# Side-chain replacements in a minibinder against an Acinetobacter Rap1a domain protein

The target is a Rap1a immunity protein domain-containing protein from an unclassified Acinetobacter.

Target sequence: MKIKLLFSSSFLLAIYSTIAFASDVEDIKPILSNNIHQRTLDERCDGHASYVMKLLKNRYNGESIAEQIELADEWSDPVYRDEIKRILSGFIYTLPIEHLESEIKYQALHTYIAAYRNCITRYS

Starting binder sequence: SLAALRRHVPFLARALRDFANDPNGPLGRRRRASGRSPSSSSSGDPAFRTVARLQRAETAEEIEAILRQP

Computed backbone of the complex, before any changes:
């Protein structure tokens, strides 16, 4: 899949939603990968939601949005880099800073659930 | 997707425990500031109570109602 090396945000969103590695051979790949996609989808979305929860943790640890955007540039997958940058700017850094442990835990719970549901909806 | 969310509640519980128990995370820092024990989160911790309610939910309406709780 050489074309996915030419990624932009808009291009990658379109390609990524079809790209469990696009080509004319993809008719065969979806058949073989449906079972794998369902198992890895749950696992992948757990990993994604846990990572988004880590972004929240990093914010509470004093990391600025600029620092986390720079760290996101270290991802080799440009589609995921752009997704993480959107999550940082549109979600994580728009949340109120809570001060009580119960409120922080509740915010972390909702962060995980929102990220998981978005992941499942986007890739199901 | 209700079935997917219900299957996922154990992973959610693990992720929340990992977040809460991280010694370098925000709650670990607050525990050190307050002394030696976990913070004053009681058995009625709203986040873990919400996880338990999600585990018991049987309809999508129940799940959505649980998630709207403050």

All structures and outcomes described here are computed rather than measured, and real binding may differ from these predictions.

## The interface across binder helices 1 to 3

The first design, A20->L, has the effect of lowering predicted affinity. In binder helix 1, A20 rests against target K105, whereas the leucine variant cannot be placed reliably on the target. The site may lack room for a larger side chain, and the starting sequence remains the working design.

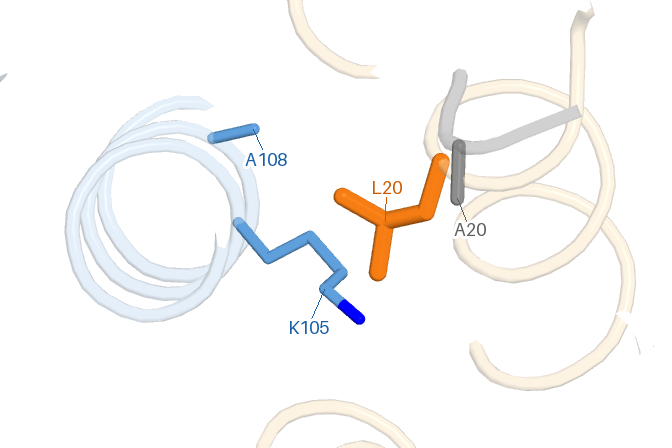
A20->L overlaid on the earlier pose, with the old side chain in gray, the new one in orange and target K105 and A108 in blue. Throughout, dashed lines are the polar contacts of just the one model drawn; the text goes by what most predictions agree on, which may be fewer bonds.

All told, the A47->Y design is predicted to bind more weakly. The helix 3 alanine lies against target K105 and Y106, and with tyrosine no dependable binding mode emerges. An aromatic ring probably crowds a space suited to a methyl group, so A47 stays.

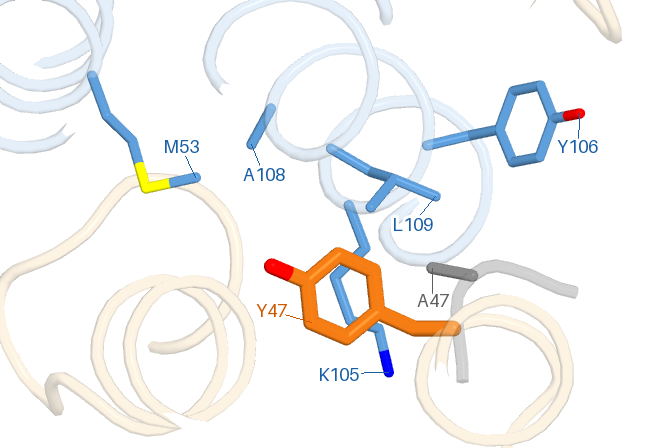
A47->Y overlaid on the earlier pose, with target K105, Y106, A108 and L109.

Introduced into the binder, L12->A leaves computed affinity about the same. The helix 1 leucine spans a hydrophobic patch of target L109, Y112 and I113, of which alanine reaches only Y112. Binder V51 gains a contact with target L109, which may offset the loss. The replacement is not carried forward.

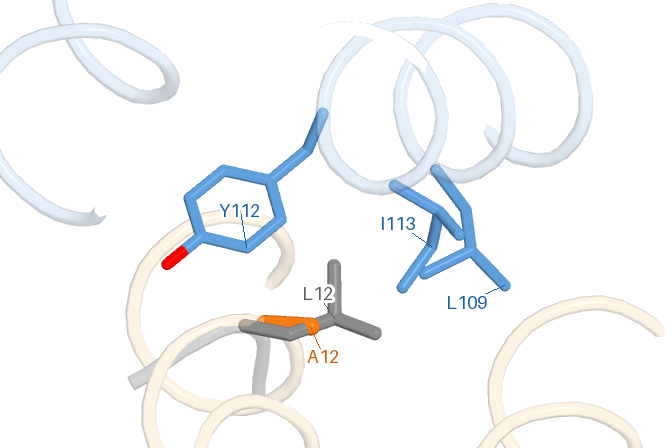
L12->A in the new pose, with target L109, Y112 and I113.

With D22->E installed, the design is expected to be an inferior binder. D22, in the loop after helix 1, forms a salt bridge with target K57. Glutamate keeps the charge, yet the binder's placement becomes uncertain, suggesting that side-chain length matters to the bridge or to the loop's shape. Aspartate is retained.

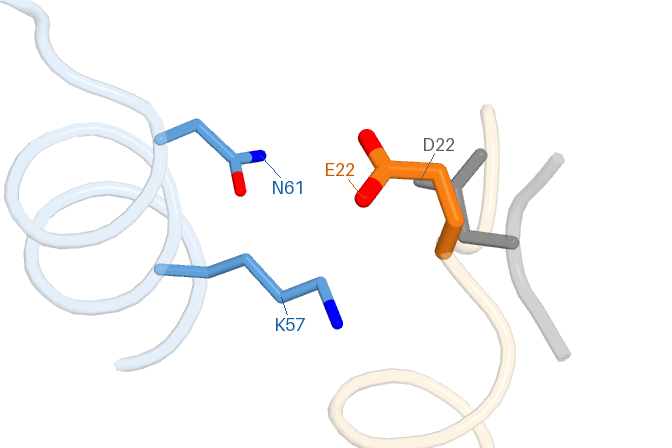
D22->E with target K57 and N61.

When R31->F and F48->L are modelled together, the complex is destabilized. R31 in helix 2 only grazes target E101, as F48 in helix 3 does target K105, and the variant has no trustworthy pose. Such marginal contacts do not explain the loss, and neither replacement can be blamed alone. Both are dropped.

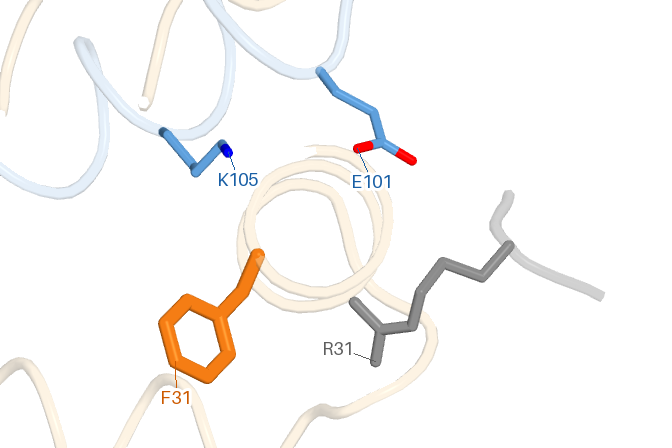
R31->F overlaid on the earlier pose, with target E101 and K105.

## The binder's C-terminus and the surroundings of target K105

Relative to the working design, P70->V greatly strengthens the predicted association. The terminal proline scarcely reaches target Y106, while valine settles against target Y106, L109, H110 and I113 and adds a backbone hydrogen bond to H110. Its branched side chain appears to suit this largely hydrophobic surface, and removing the proline ring also frees the backbone. V70 enters the working design.

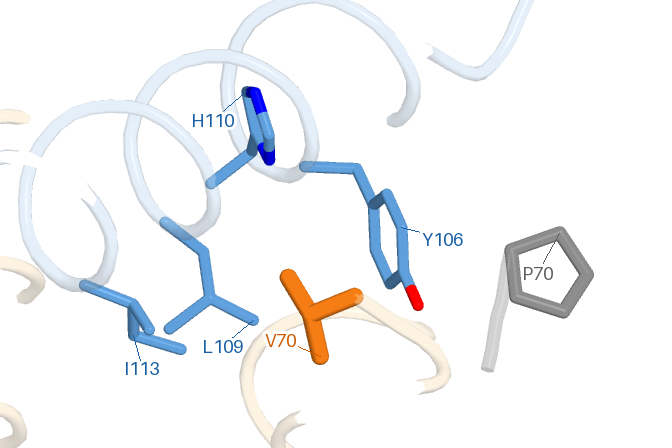
P70->V in the new pose, with target Y106, L109, H110 and I113.

The effect of F48->S on this binder is to raise predicted affinity. Where phenylalanine only brushes target K105, serine forms a hydrogen bond with it, and a small hydroxyl group is plausibly the better partner for the lysine's charged tip. Elsewhere, binder F11 gains contact with target E43, and binder R30 with target E101. S48 is kept alongside V70.

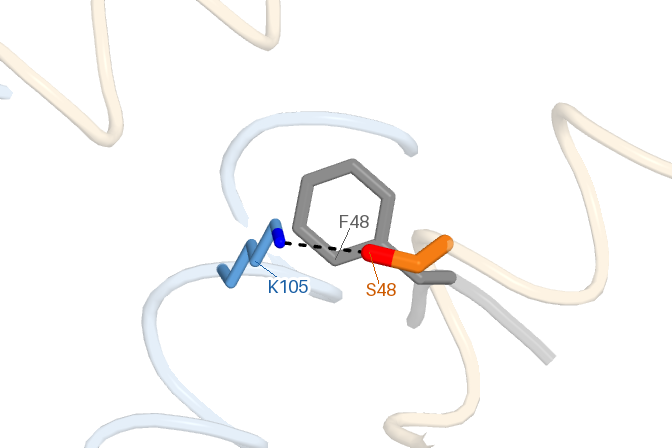
F48->S with target K105.

Taken as a whole, the design combining L16->F and R30->L is predicted to bind more strongly. In helix 1, F16 covers target K105 and L109 as leucine does, but with a broader surface. In helix 2, L30 only skims target H99, L100, E101 and I104, whereas arginine lies against E101 and I104.

Binder R31 gains a salt bridge to target E101, and binder H8 and S41 gain hydrogen bonds to target D46 and K105, respectively. Binder R14 loses its bridge to target D46, and binder F11 leaves target D42 and E43. The benefit cannot be assigned to either replacement alone, and both join the working design.

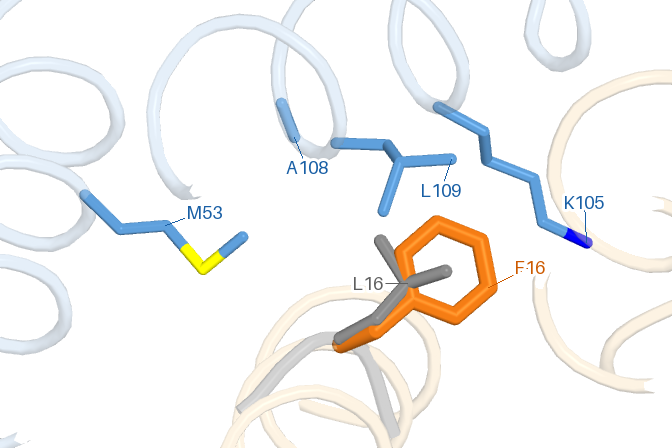
L16->F with target M53, K105, A108 and L109.

Introduced together, D45->S and V51->I severely compromise computed affinity. The loop residue D45 lies against target S102 and K105 and forms a salt bridge with the lysine, which serine hardly reaches. Binder S41, S42 and S48 also lose their hydrogen bonds to that lysine. In helix 3, I51 preserves valine's contact with target L109, so the lost charge is the likelier cause, although the pair does not isolate it. Neither is kept.

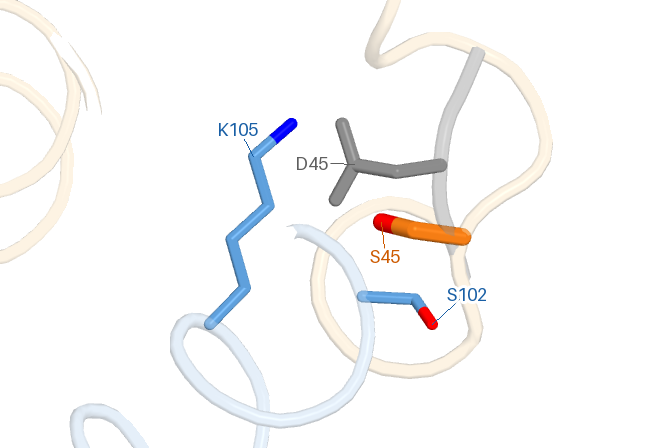
D45->S with target S102 and K105.

## Binder helix 1 and the loop before helix 3

With L12->A installed in the present working design, an inferior binder is expected. Alanine again keeps target Y112 and gives up L109 and I113. This time several hydrogen bonds also disappear, including that from binder S48 to target K105. Binder V51 already touches target L109 and perhaps has no further compensation to offer. A replacement tolerated in one background can thus be costly in another, and L12 stays.

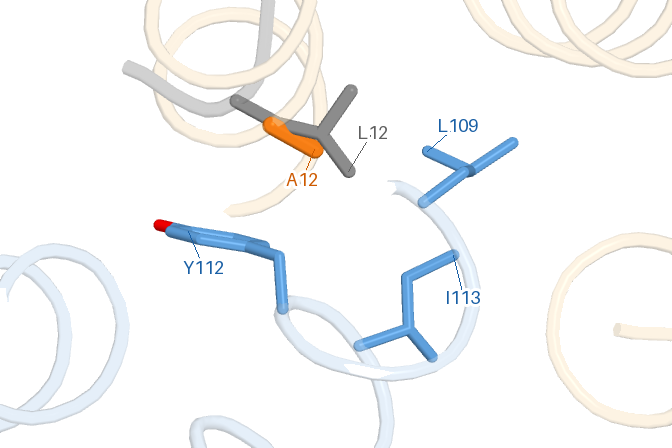
L12->A with target L109, Y112 and I113.

When R14->F is modelled, the complex is strongly destabilized. In this background, neither residue at this helix 1 position holds a persistent contact with the target. Binder R31 moves near the similarly charged target K105, but the contacts do not account for so large a loss. The arginine is retained.

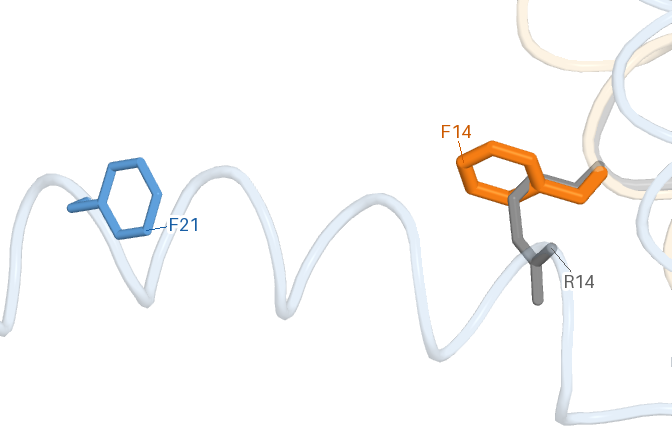
R14->F with target F21.

Compared with the working design, A20->S scarcely alters the predicted association. Alanine and serine both make only glancing contact with target K105, which, given the earlier leucine result, suggests a position suited to small residues. Binder L30 gains contact with target E101, and binder R31 again approaches target K105, so that proximity need not be damaging. A20 stays.

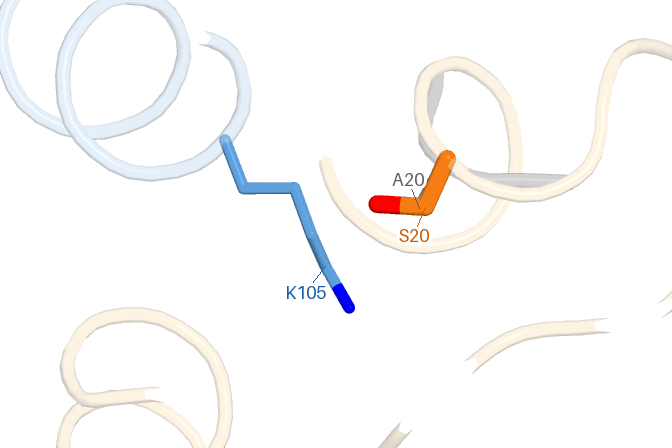
A20->S with target K105.

What L12->M does to this binder is lower its predicted affinity. Methionine touches target L109, Y112 and I113 just as leucine does, but its flexible, unbranched chain may fit them less snugly. Hydrogen bonds from binder H8 to target D46 and from binder L67 to target R117 are lost, while binder R14 and N24 regain polar contacts. The working design is unchanged.

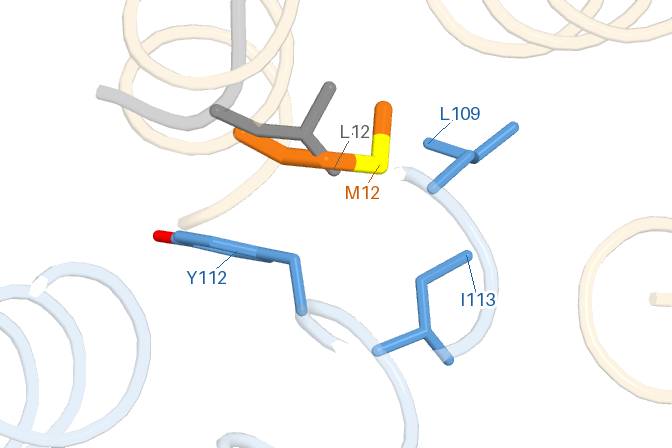
L12->M with target L109, Y112 and I113.

Overall, the D45->Q design is predicted to bind far more weakly. Glutamine has no lasting contact with the target, so the salt bridge to target K105 vanishes. The binder shifts, with its P26, R29 and S41 losing contacts to target K57, N61 and K105, respectively, while its H8 finds new hydrogen bonds. Together with the serine variant, this points to a need for negative charge here, and D45 is retained.

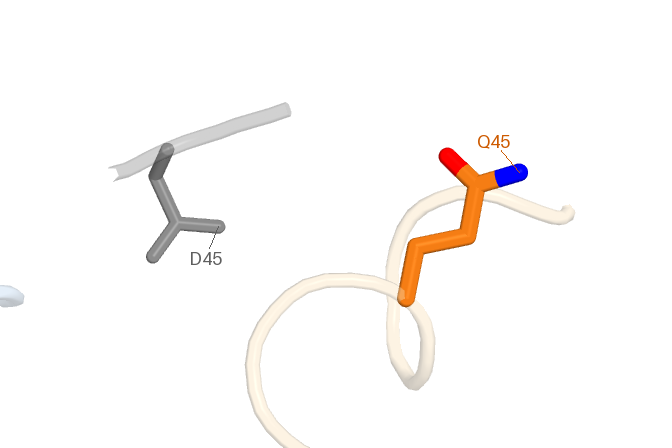
D45->Q, with the old binder overlaid on the new pose and no target residue near enough to be drawn.

Introduced as a pair, L12->I and F16->V roughly conserve computed affinity. I12 keeps target Y112 and I113 but not L109, while V16 still meets target K105 and L109. Binder H8, R29 and S41 lose hydrogen bonds, perhaps balanced by new packing from binder F11 and a salt bridge from binder R14 to target D46. These branched hydrophobic residues seem acceptable in combination, but are not adopted.

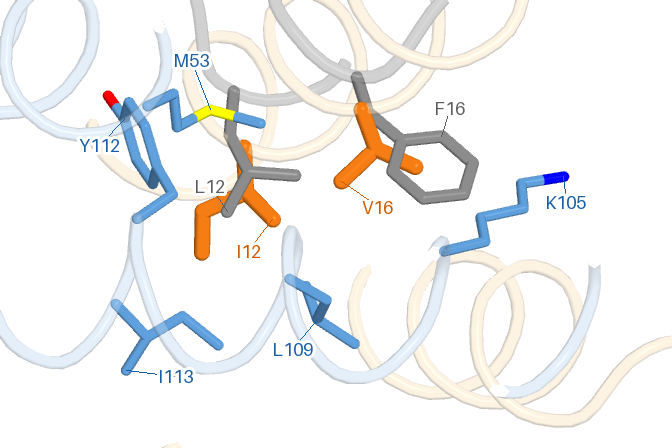
L12->I and F16->V with target M53, K105, L109, Y112 and I113.

With A15->V in place, the design is expected to prove a poorer binder. The helix 1 alanine sits against target Y112, and valine additionally reaches target S50. Binder R29 and S41 lose hydrogen bonds, though the preceding design tolerates the same losses. The extra bulk may instead strain a close fit, and alanine is kept.

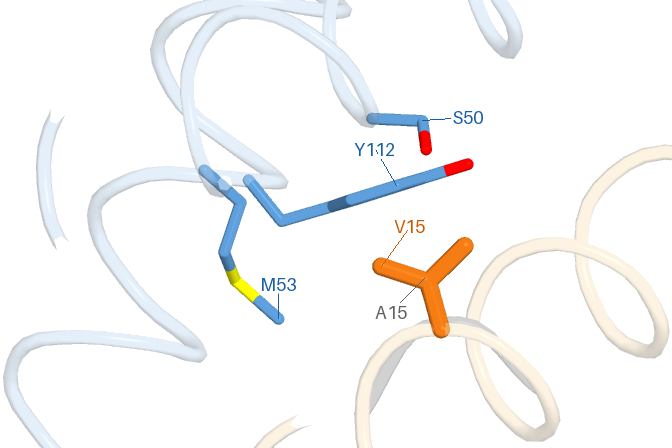
A15->V with target S50, M53 and Y112.

Modelling F19->D gives a greatly destabilized complex. From helix 1, phenylalanine nestles among target M53, K57, I104 and A108, whereas the aspartate variant has no reliable placement. Despite the nearby lysine, this mostly nonpolar site probably penalizes both the missing ring and the burial of a charge. F19 stays.

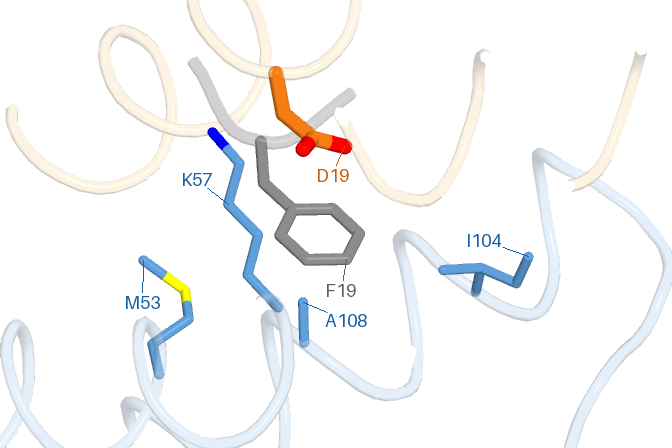
F19->D with target M53, K57, I104 and A108.

## The flanking contacts of binder helices 4 and 2

Against the working design, R68->D leaves the predicted association about the same. In helix 4, arginine makes only slight contact with target R117, while aspartate forms a salt bridge with it. Binder N24 gains a backbone hydrogen bond to target N61, but binder L67 loses its own to target R117. The changes may simply cancel, and the replacement is not taken up.

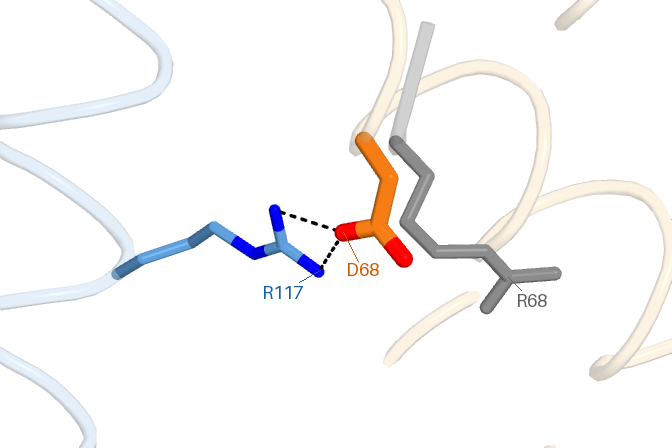
R68->D with target R117.

The effect of P26->S is to lower predicted affinity sharply. Near the start of helix 2, proline rests on target K57 and Y60. Serine keeps the tyrosine contact and adds a backbone hydrogen bond to target N61, but leaves the lysine, and binder R29 loses its hold on that asparagine. The proline ring probably supplies both packing and a rigidity that positions the helix, and it is retained.

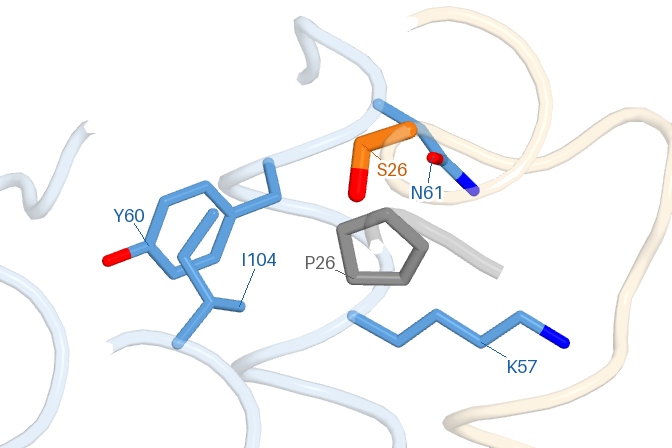
P26->S with target K57, Y60, N61 and I104.

## The interface as a whole

The best design carries L16->F, R30->L, F48->S and P70->V. It is predicted to bind far better than the starting sequence, with a confidently modelled interface.

Final binder sequence: SLAALRRHVPFLARAFRDFANDPNGPLGRLRRASGRSPSSSSSGDPASRTVARLQRAETAEEIEAILRQV

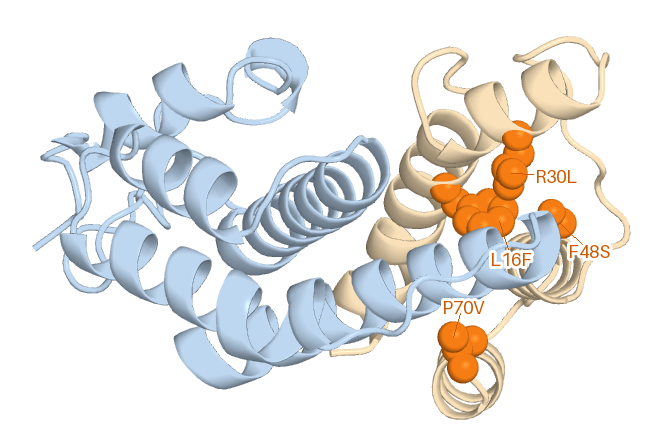
The whole final complex, with the target in pale blue, the binder in pale orange and the side chains that differ from the start as orange spheres.

The predictions favor a binder that covers the hydrophobic stretch of target L109, Y112 and I113, using leucine at binder position 12, a hydrophobic residue such as phenylalanine at 16 and valine at 70. Beside it, they favor phenylalanine at 19 for the site around target M53 and A108. Target K105 is best served by a polar network, with binder D45 supplying the charge and S41, S42 and S48 the hydrogen bonds. Target K57 is suited by aspartate at binder position 22 and proline at 26.

The predictions argue against added bulk at binder positions 15, 20 and 47, a neutral residue at 45, aspartate at 19 and phenylalanine at 14. They also disfavor the seemingly conservative D22->E and L12->M, suggesting that this target asks for a particular side-chain shape as well as matching charge or hydrophobicity.